# A nanobody against a YafQ family toxin

The target is a type II toxin-antitoxin system YafQ family toxin from Lactobacillales: MNKIRFTSAFKRDYKRYKKKHYPMTKIDKAICLIASEEIDILINQYRLHNLKGEWQGYKELHVDGDTLIIYIDQKGIVTLTRLGTHDQLF

The starting binder is a nanobody (VHH) of 118 residues: QVQLVESGGGLVQAGGSLRLSCAASGFTLGSFVTAWFRRAPGKEREFVAAIRGARGSTFYTDSVKGRFTISRDHAKNTVSLQMNSLRPEDTAVYYCATLDLDDWDQYWGQGTRVTVSA

A model of the two together, with the target as the first chain:
């Protein structure tokens, strides 16, 4: 069972998306898939991949064409780190 | 004290039905994401179904679409999983989990065993 943590930045990002009336079901579904370690689905349907450079060790997935989640998995503890568009996060 | 308790598991023949229940105490499920996961023998835990928010938006893993239905009973403070057309590959321990995205907490139940015989 994976333990999920949220950074302060992710919490602010999430609340921002909720306030702009984004269909939050899409984000929550991605979070559930991360928590269940549905890696094949995340790779094939969410384009999950490893980040490089200053984000070394982090993973990125695409909730839809514009919306990303950045997280890190360290020994079964998943830390949801950022939520936003490529321009907002990079 | 916050608790999730699953019930309704058991032995059923293929093609049969079961209804699982997840009862919450110490908090109200209304605005939370509540999800069912399962772990088959020798396999990793996988996502099954979830229900979100006051409007009850639902989503399912592909292998259970059309066969399983997640629903919520506000009066009983429970989330249920109706499982129809069961197959042996649905055999697993089923876990209820809730993700409180207002307080950023998560809770898990202990699981209920479902066995589907051929």
């Amino acid at each position: 069972m994976n333990k999920i943590r949220f950074t302060s930045a992710f919490k602010r990002d999430y609340k921002r998306y909720k306030k702009k009336h984004y269909p939050m079901t899409k984000i929550d579904k991605a979070i559930c898939l991360i928590a269940s370690e549905e890696i094949d689905i995340l790779i094939n349907q969410y384009r999950l991949h490893n980040l490089k450079g200053e984000w070394q060790g982090y993973k990125e997935l695409h909730v839809d064409g514009d919306t990303l989640i950045i997280y890190i998995d360290q020994k079964g503890i998943v830390t949801l780190t950022r939520l936003g568009t490529h321009d907002q996060l990079f | 004290q916050v608790q999730l308790v699953e019930s309704g598991g058991g032995l059923v023949q293929a093609g049969g039905s079961l209804r699982l229940s997840c009862a919450a105490s110490g908090f109200t499920l209304g605005s939370f994401v509540t999800a069912w996961f399962r772990r088959a023998p020798g396999k990793e835990r996988e996502f099954v179904a979830a229900i979100r928010g006051a409007r009850g938006s639902t989503f399912y893993t592909d292998s259970v679409k059309g066969r399983f239905t997640i629903s919520r009973d506000h009066a009983k403070n429970t989330v249920s999983l109706q499982m129809n057309s069961l197959r042996p590959e649905d055999t697993a321990v089923y876990y209820c989990a809730t993700l409180d995205l207002d307080d950023w907490d998560q809770y898990w139940g202990q699981g209920t065993r479902v066995t589907v015989s051929a």

Numbering is sequential along each chain and follows no antibody scheme. All structures and binding changes here are a computational model's predictions, not experimental observations.

## The binding site

The starting binder covers the target's N-terminal region and the helical surface from T25 to S36. In CDR3, L101 and W104 lie against target F6 and Y14, Q106 hydrogen-bonds to the backbone of target I4, and D102 forms a salt bridge with target K18. In CDR2, R52 pairs with target D28, while F59 rests on target T25, K29 and C32. V33 in CDR1 and framework residues F37, R45, F47 and W108 add further packing.

Each variant is built on the best design so far, called the template, and compared with it. Mutations always refer to the binder.

## CDR2 and the target helix

For the A54R variant, the predicted binding affinity improves. Neither the alanine nor the arginine at this CDR2 position keeps a lasting contact with the target, so the contacts do not explain the gain. A54R enters the template.

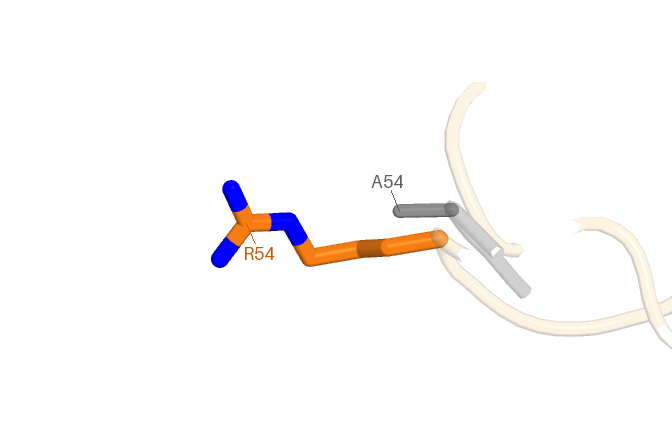
Close-up of A54R, with the old side chain gray and the new one orange; target residues, blue in these close-ups, are too distant to be drawn here. Throughout, dashed lines are the polar contacts of just the one model drawn; the text follows the consensus of the predictions, so the two can differ.

The likely effect of R52G+S57T+F59N+L99T is that binding gets much weaker, and the model finds no reliable placement for the binder. Glycine cannot supply R52's salt bridge to target D28 or its side-chain packing, and asparagine lacks the ring that F59 lays on the helix. Binder S57 and L99 only graze the target in the template, which makes the other two mutations likelier causes, though neither is isolated.

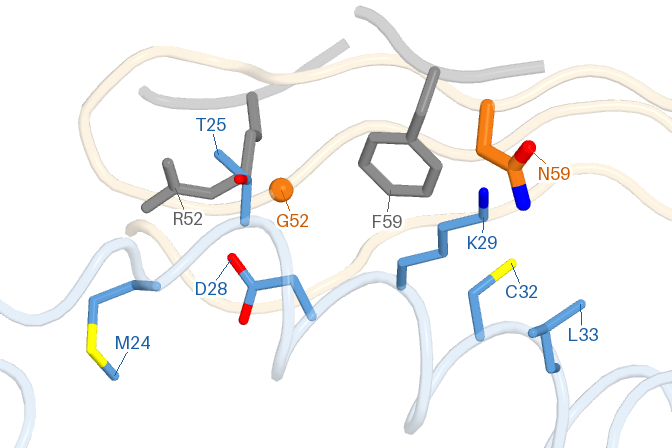
F59N and R52G beside target M24, T25, D28, K29, C32 and L33.

Of the two, the template and the F59H variant, the better predicted binder is the template, by far. No dependable complex emerges. Histidine keeps a ring, but a smaller and more polar one, suggesting that the surface formed by target T25, K29 and C32 needs phenylalanine's hydrophobic face.

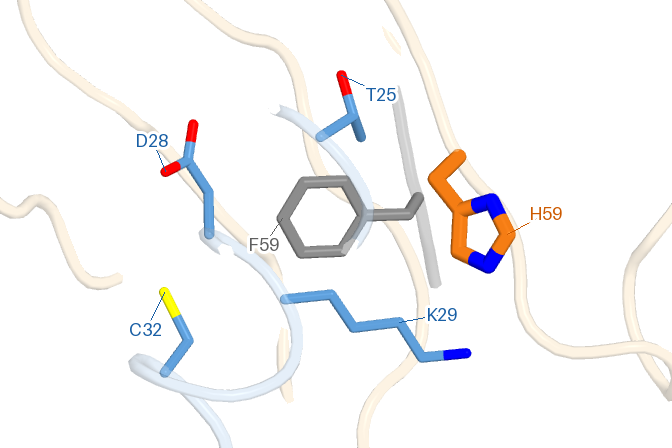
F59H with target T25, D28, K29 and C32.

## CDR3 and CDR2 side chains

Put simply, D102T is predicted to make this binder stick to the target more tightly. The salt bridge from this CDR3 position to target K18 disappears, and threonine only brushes the lysine. An exposed salt bridge often yields little because both charges are already well solvated, but the contacts do not show why removing this one helps. D102T joins A54R in the template.

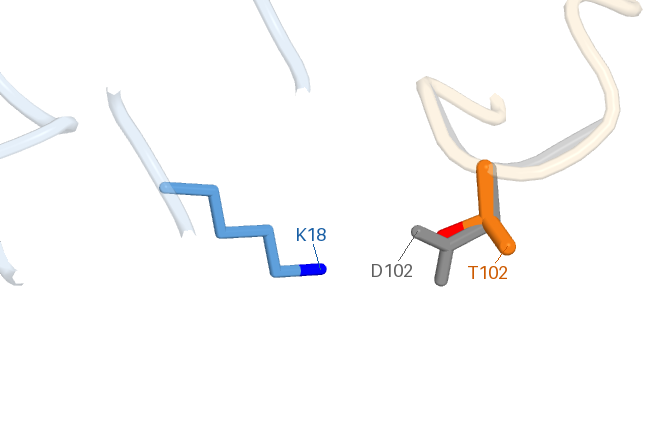
D102T next to target K18.

The computed outcome of R52K+L101F+T102I+W104K is a large loss of binding, with no well-defined complex. In the template, L101 and W104 share the aromatic patch of target F6 and Y14. Enlarging the leucine may crowd that patch, while replacing the tryptophan with lysine removes a broad ring and could bring a positive charge near target K11. The separate effects remain unresolved.

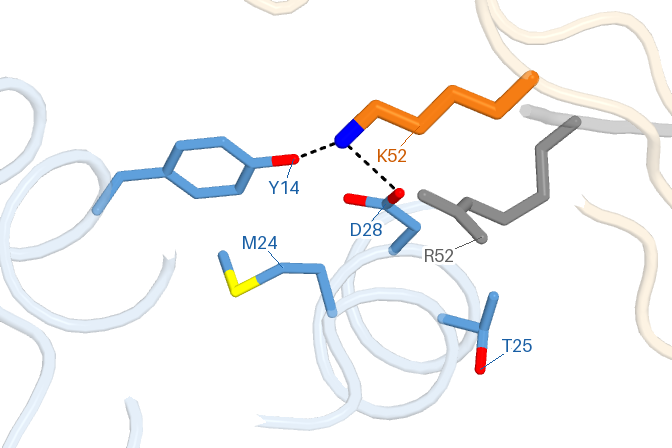
R52K with target Y14, M24, T25 and D28.

Benchmarked against the template, the R52L variant ranks about equally for predicted binding. Arginine's salt bridge to target D28 and hydrogen bond to target T25 give way to leucine packing against target T25 and K29. Other contacts shift too: binder F37 leaves target C32 and A35 and gains target M1. Nonpolar contact seems able to stand in for the polar bonds, but with no gain the template keeps R52.

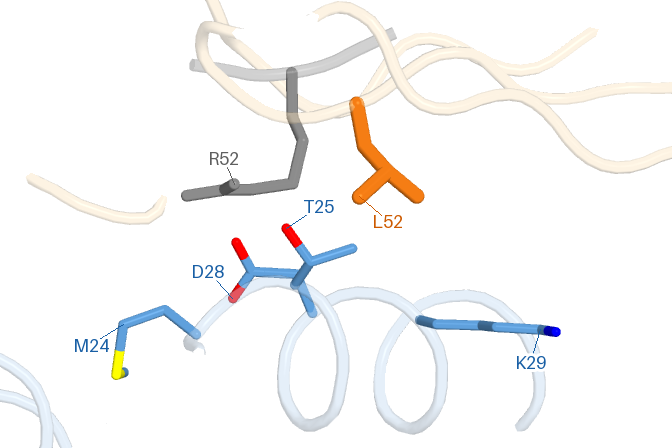
R52L beside target M24, T25, D28 and K29.

For the R52L+F59N+L99F+L101K variant, the predicted binding affinity declines steeply, and the binder cannot be placed with any certainty. R52L is tolerated alone, so suspicion falls on the rest. F59N removes the ring from the target helix, L101K puts a charge where leucine meets target F6 and Y14, and L99F adds bulk near target I4 and I31.

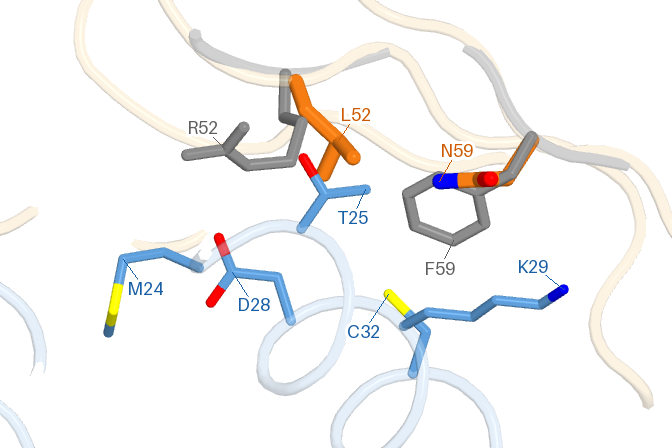
R52L and F59N, laid onto the template's pose, with target M24, T25, D28, K29 and C32.

## Binder position 59

The likely effect of F59Q is that binding gets far weaker. Glutamine gives up phenylalanine's packing on target T25, K29 and C32 and only skims target L33. Binder R45 also loses its hydrogen bond to the backbone of target A35. New contacts elsewhere, such as binder W104 with target F10, apparently cannot make up for a flexible polar side chain in place of the ring.

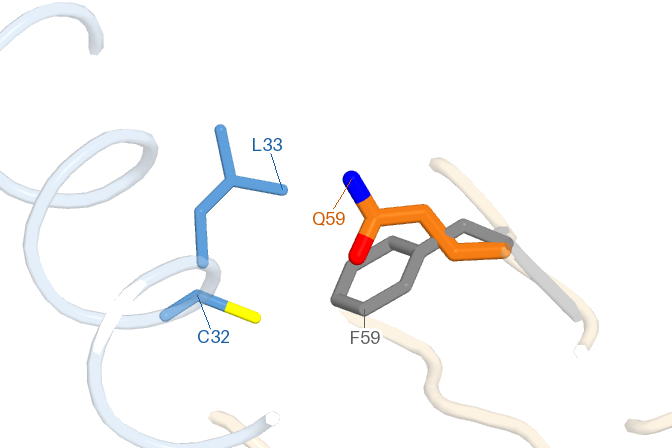
F59Q with target C32 and L33, the old binder laid onto the new pose.

Between the template and the F59K variant, the model strongly prefers the template as a binder. It offers no trustworthy arrangement for the variant. Lysine has a hydrocarbon stem but no flat face, and its charge would lie near target K29. As with histidine and glutamine, lost hydrophobic packing is a plausible cause.

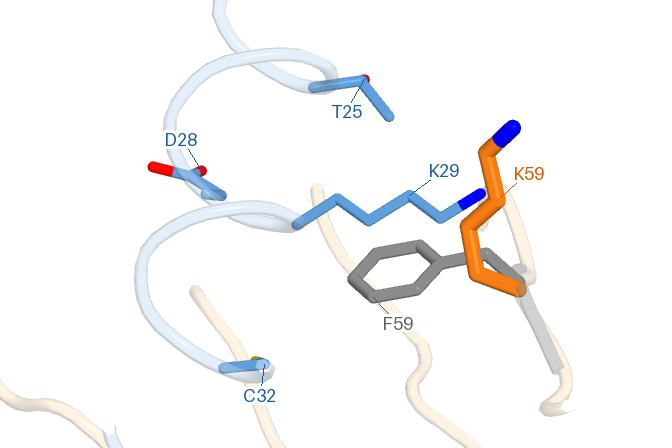
F59K, laid onto the template's pose, with target T25, D28, K29 and C32.

## Across the three loops

S31R+V33N+R52L+S57K is expected to make this binder stick to the target less tightly. In CDR1, N33 gains a hydrogen bond to target D28, while R52L removes the salt bridge to that same residue. Binder R31 makes no steady contact, and K57 only grazes target T25. Binder F37 and F47 both lose target C32, and F59 loses target T25, so looser packing along the helix may outweigh the new bond.

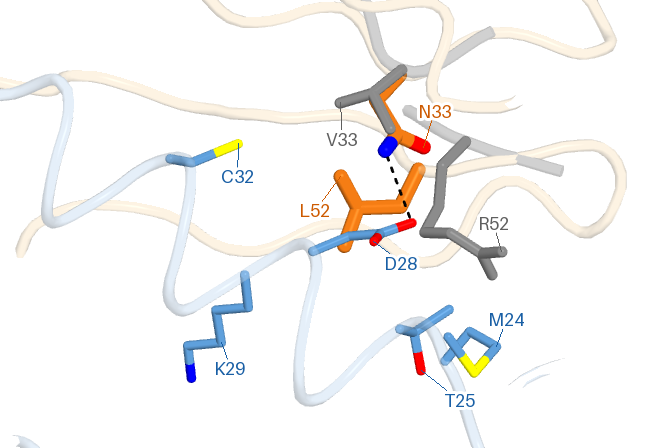
R52L and V33N with target M24, T25, D28, K29 and C32.

The modelled outcome of T28I+S31D+V33A+R52L is a loss of binding to the target. Binder positions 28 and 31 have no stable contact before or after. Alanine at 33 loses valine's contact with target D28, and L52 packs on target T25 and K29 without the salt bridge. Binder L101 picks up target D28 and I31, but this may not replace what the other loops give up.

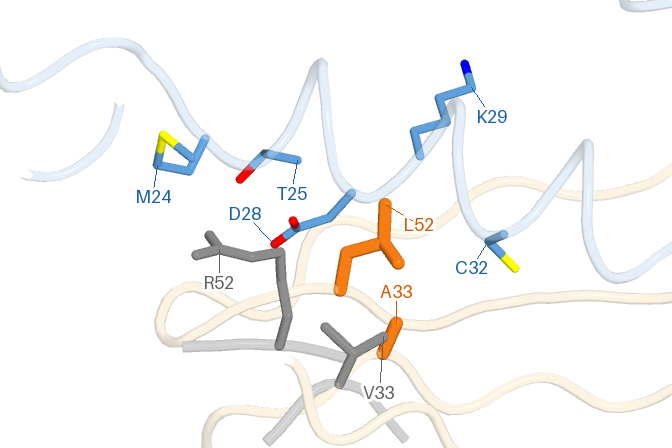
R52L and V33A with target M24, T25, D28, K29 and C32.

Benchmarked against the template, the R52K+F59Y+W104F+Q106I variant ranks far lower for predicted binding. Several of these swaps look conservative, yet no convincing complex forms. Tyrosine adds a hydroxyl at the target helix, phenylalanine offers target F6, K11 and Y14 less surface than tryptophan, and isoleucine has no side-chain amide to bond with the backbone of target I4. Any of these, or the lysine at 52, could contribute.

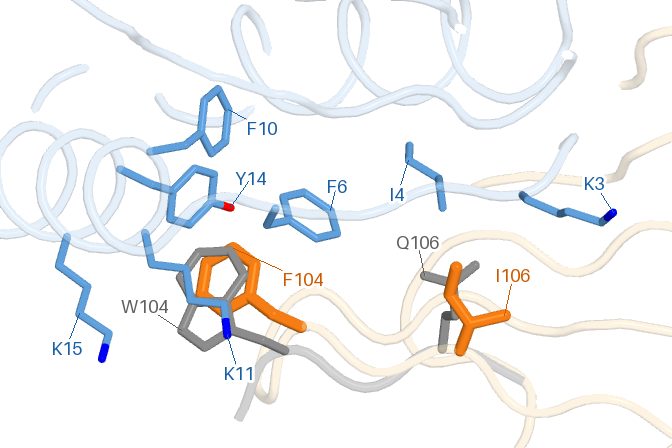
W104F and Q106I with target K3, I4, F6, F10, K11, Y14 and K15.

For the R52L+S57T+L99I+D105E variant, the predicted binding affinity improves. Binder L52 packs against target T25, D28 and K29. In CDR3, I99 settles on target M1 and I4, where leucine only brushes target I4 and I31. Binder T57 still scarcely reaches target T25, and E105 has no lasting contact. Since R52L alone is neutral, the fit of I99 is an appealing explanation, but no variant isolates it. All four mutations enter the template.

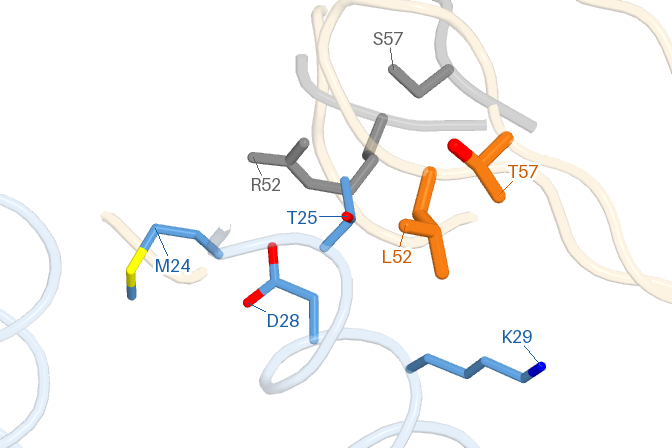
R52L and S57T beside target M24, T25, D28 and K29.

The likely effect of L52S is that binding gets weaker. Serine forms a hydrogen bond to target D28 but loses leucine's packing on target T25, D28 and K29. Arginine and leucine both cover this part of the helix, which suggests that coverage matters more here than a bond to the aspartate.

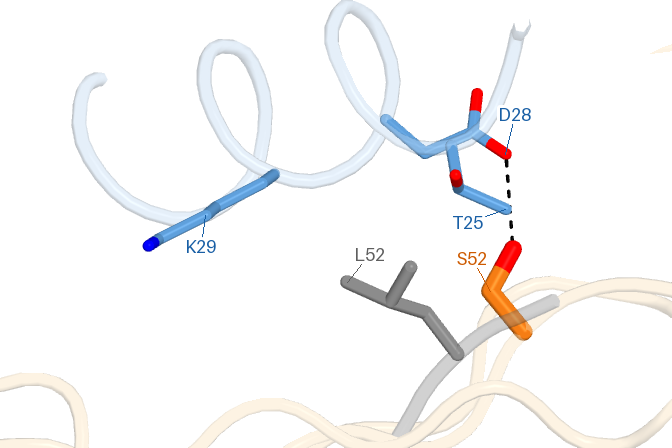
L52S with target T25, D28 and K29.

## CDR3 and the target's N-terminal region

Of the template and the D103T variant, the better predicted binder is the template. Neither side chain at 103 holds a contact with the target, but binder Q106 loses its hydrogen bond to the backbone of target N2. The aspartate may help to shape CDR3, an indirect role that the contacts cannot confirm.

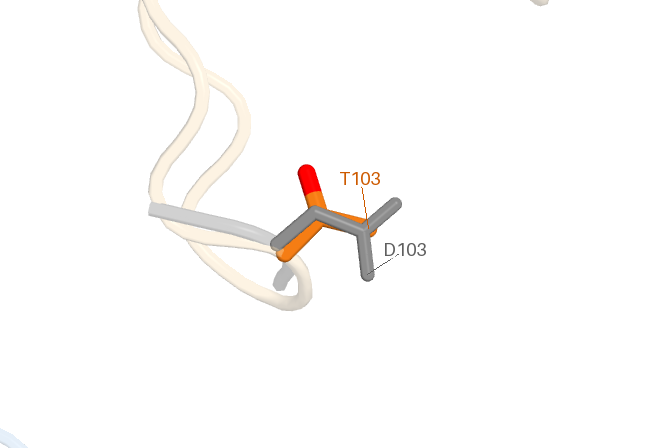
D103T, with no target residue near enough to be drawn.

Put simply, Q106Y makes this binder stick less tightly in the model. Glutamine hydrogen-bonds to the backbone of target N2 and I4, whereas tyrosine bonds to that of target M1 and K3. Farther away, binder L52 loses target D28 and binder L101 loses target I31. The larger ring may make its new bonds at the cost of the fit along the helix.

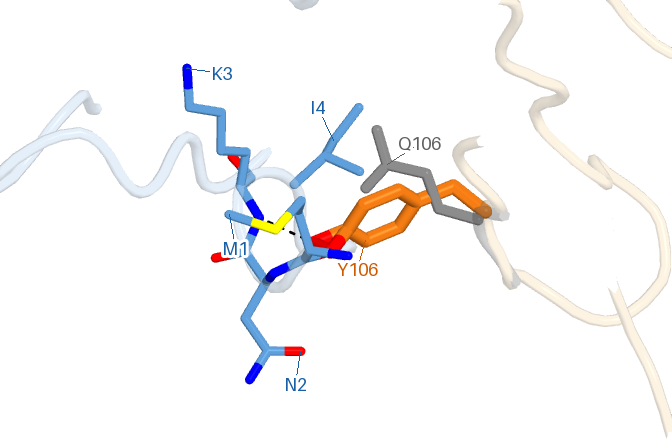
Q106Y beside target M1, N2, K3 and I4.

The predicted outcome of L52D+G53L+W104V+Q106D is a severe loss of binding, and the binder's position becomes uncertain. Aspartate at 52 would face the like charge of target D28, and leucine at 53 adds bulk near target T25. Valine is too small to cover tryptophan's patch, and aspartate at 106 lacks glutamine's reach and hydrogen-bond donor. The blame cannot be apportioned among them.

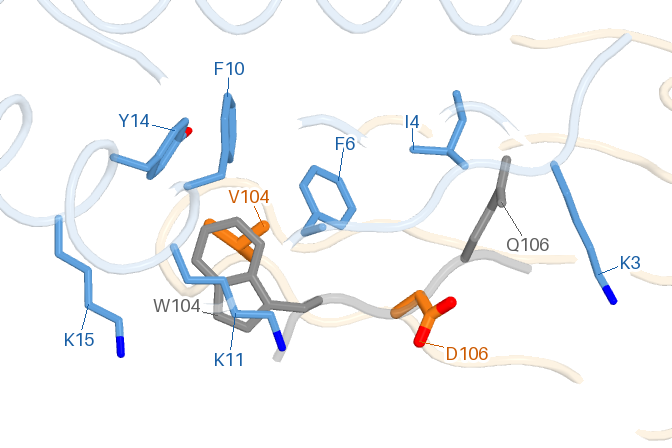
W104V and Q106D with target K3, I4, F6, F10, K11, Y14 and K15.

Set against the template, the W104P variant ranks far lower for computed binding, with no credible docked structure. This single mutation removes the indole that spans target F6, K11 and Y14. Proline also restricts the backbone, so the loss could reflect a distorted loop as well as missing packing.

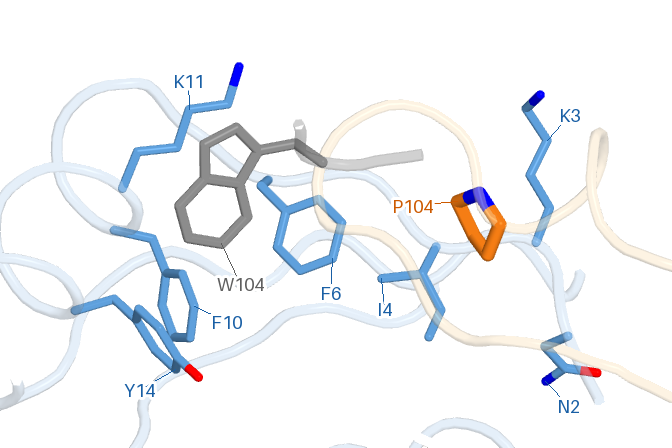
W104P, laid onto the template's pose, with target residues including F6, F10, K11 and Y14.

For the T98M+I99Q+L101I+W104Q variant, the predicted binding affinity declines sharply, and the model settles on no clear binding mode. Polar glutamines replace I99, which lies on target M1 and I4, and W104, which covers the aromatic patch. L101I reshapes another packing residue, and T98M adds length near target M1. Lost hydrophobic contact is a reasonable inference, without singling out one mutation.

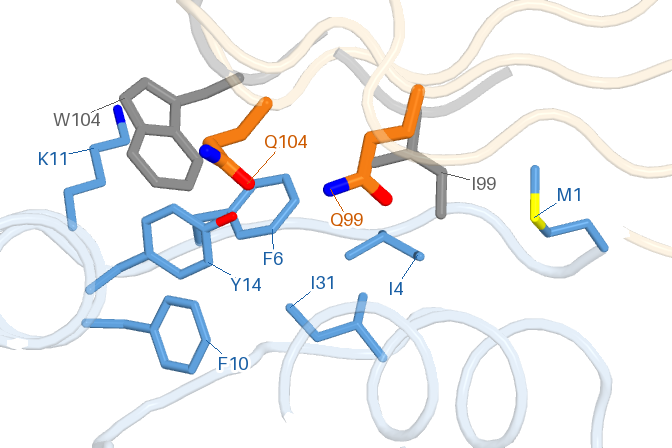
W104Q and I99Q, laid onto the template's pose, with target M1, I4, F6, F10, K11, Y14 and I31.

## The whole interface

The best design carries R52L+A54R+S57T+L99I+D102T+D105E. It is predicted to bind far better than the starting nanobody, and its interface is modelled with confidence.

Its sequence is: QVQLVESGGGLVQAGGSLRLSCAASGFTLGSFVTAWFRRAPGKEREFVAAILGRRGTTFYTDSVKGRFTISRDHAKNTVSLQMNSLRPEDTAVYYCATIDLTDWEQYWGQGTRVTVSA

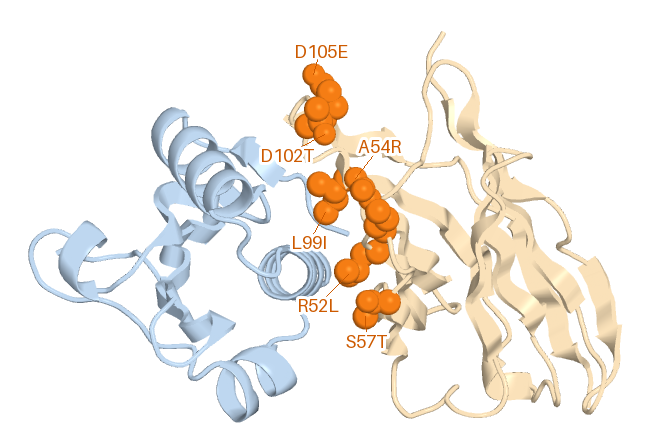
The final complex, with the target pale blue, the binder pale orange and the side chains that differ from the start as orange spheres.

Along the target helix, the predictions favor hydrophobic coverage. Binder position 59, which ends up on target K29, C32 and L33, does best as phenylalanine; histidine, glutamine and lysine are each very costly. Position 52 needs enough side chain to pack around target T25, and leucine serves about as well as arginine, while serine falls short.

At the target's N-terminal region, the predictions favor binder W104 on target F6, K11 and Y14, with L101 beside it and I99 on target M1 and I4. The evidence for the last two comes only from combined mutations. Glutamine at 106 suits the backbone of target N2 and I4, and framework residues F37, R45 and W108, none of them varied, gather around target M1. Away from the main contacts, binder R54, T102 and D103 are preferred for less clear reasons.

The changes to avoid, according to these predictions, are shrinking the main packing residues or swapping the nonpolar anchors at 59, 99, 101 and 104 for polar or charged ones. A new hydrogen bond is a poor trade on this target when packing is lost with it.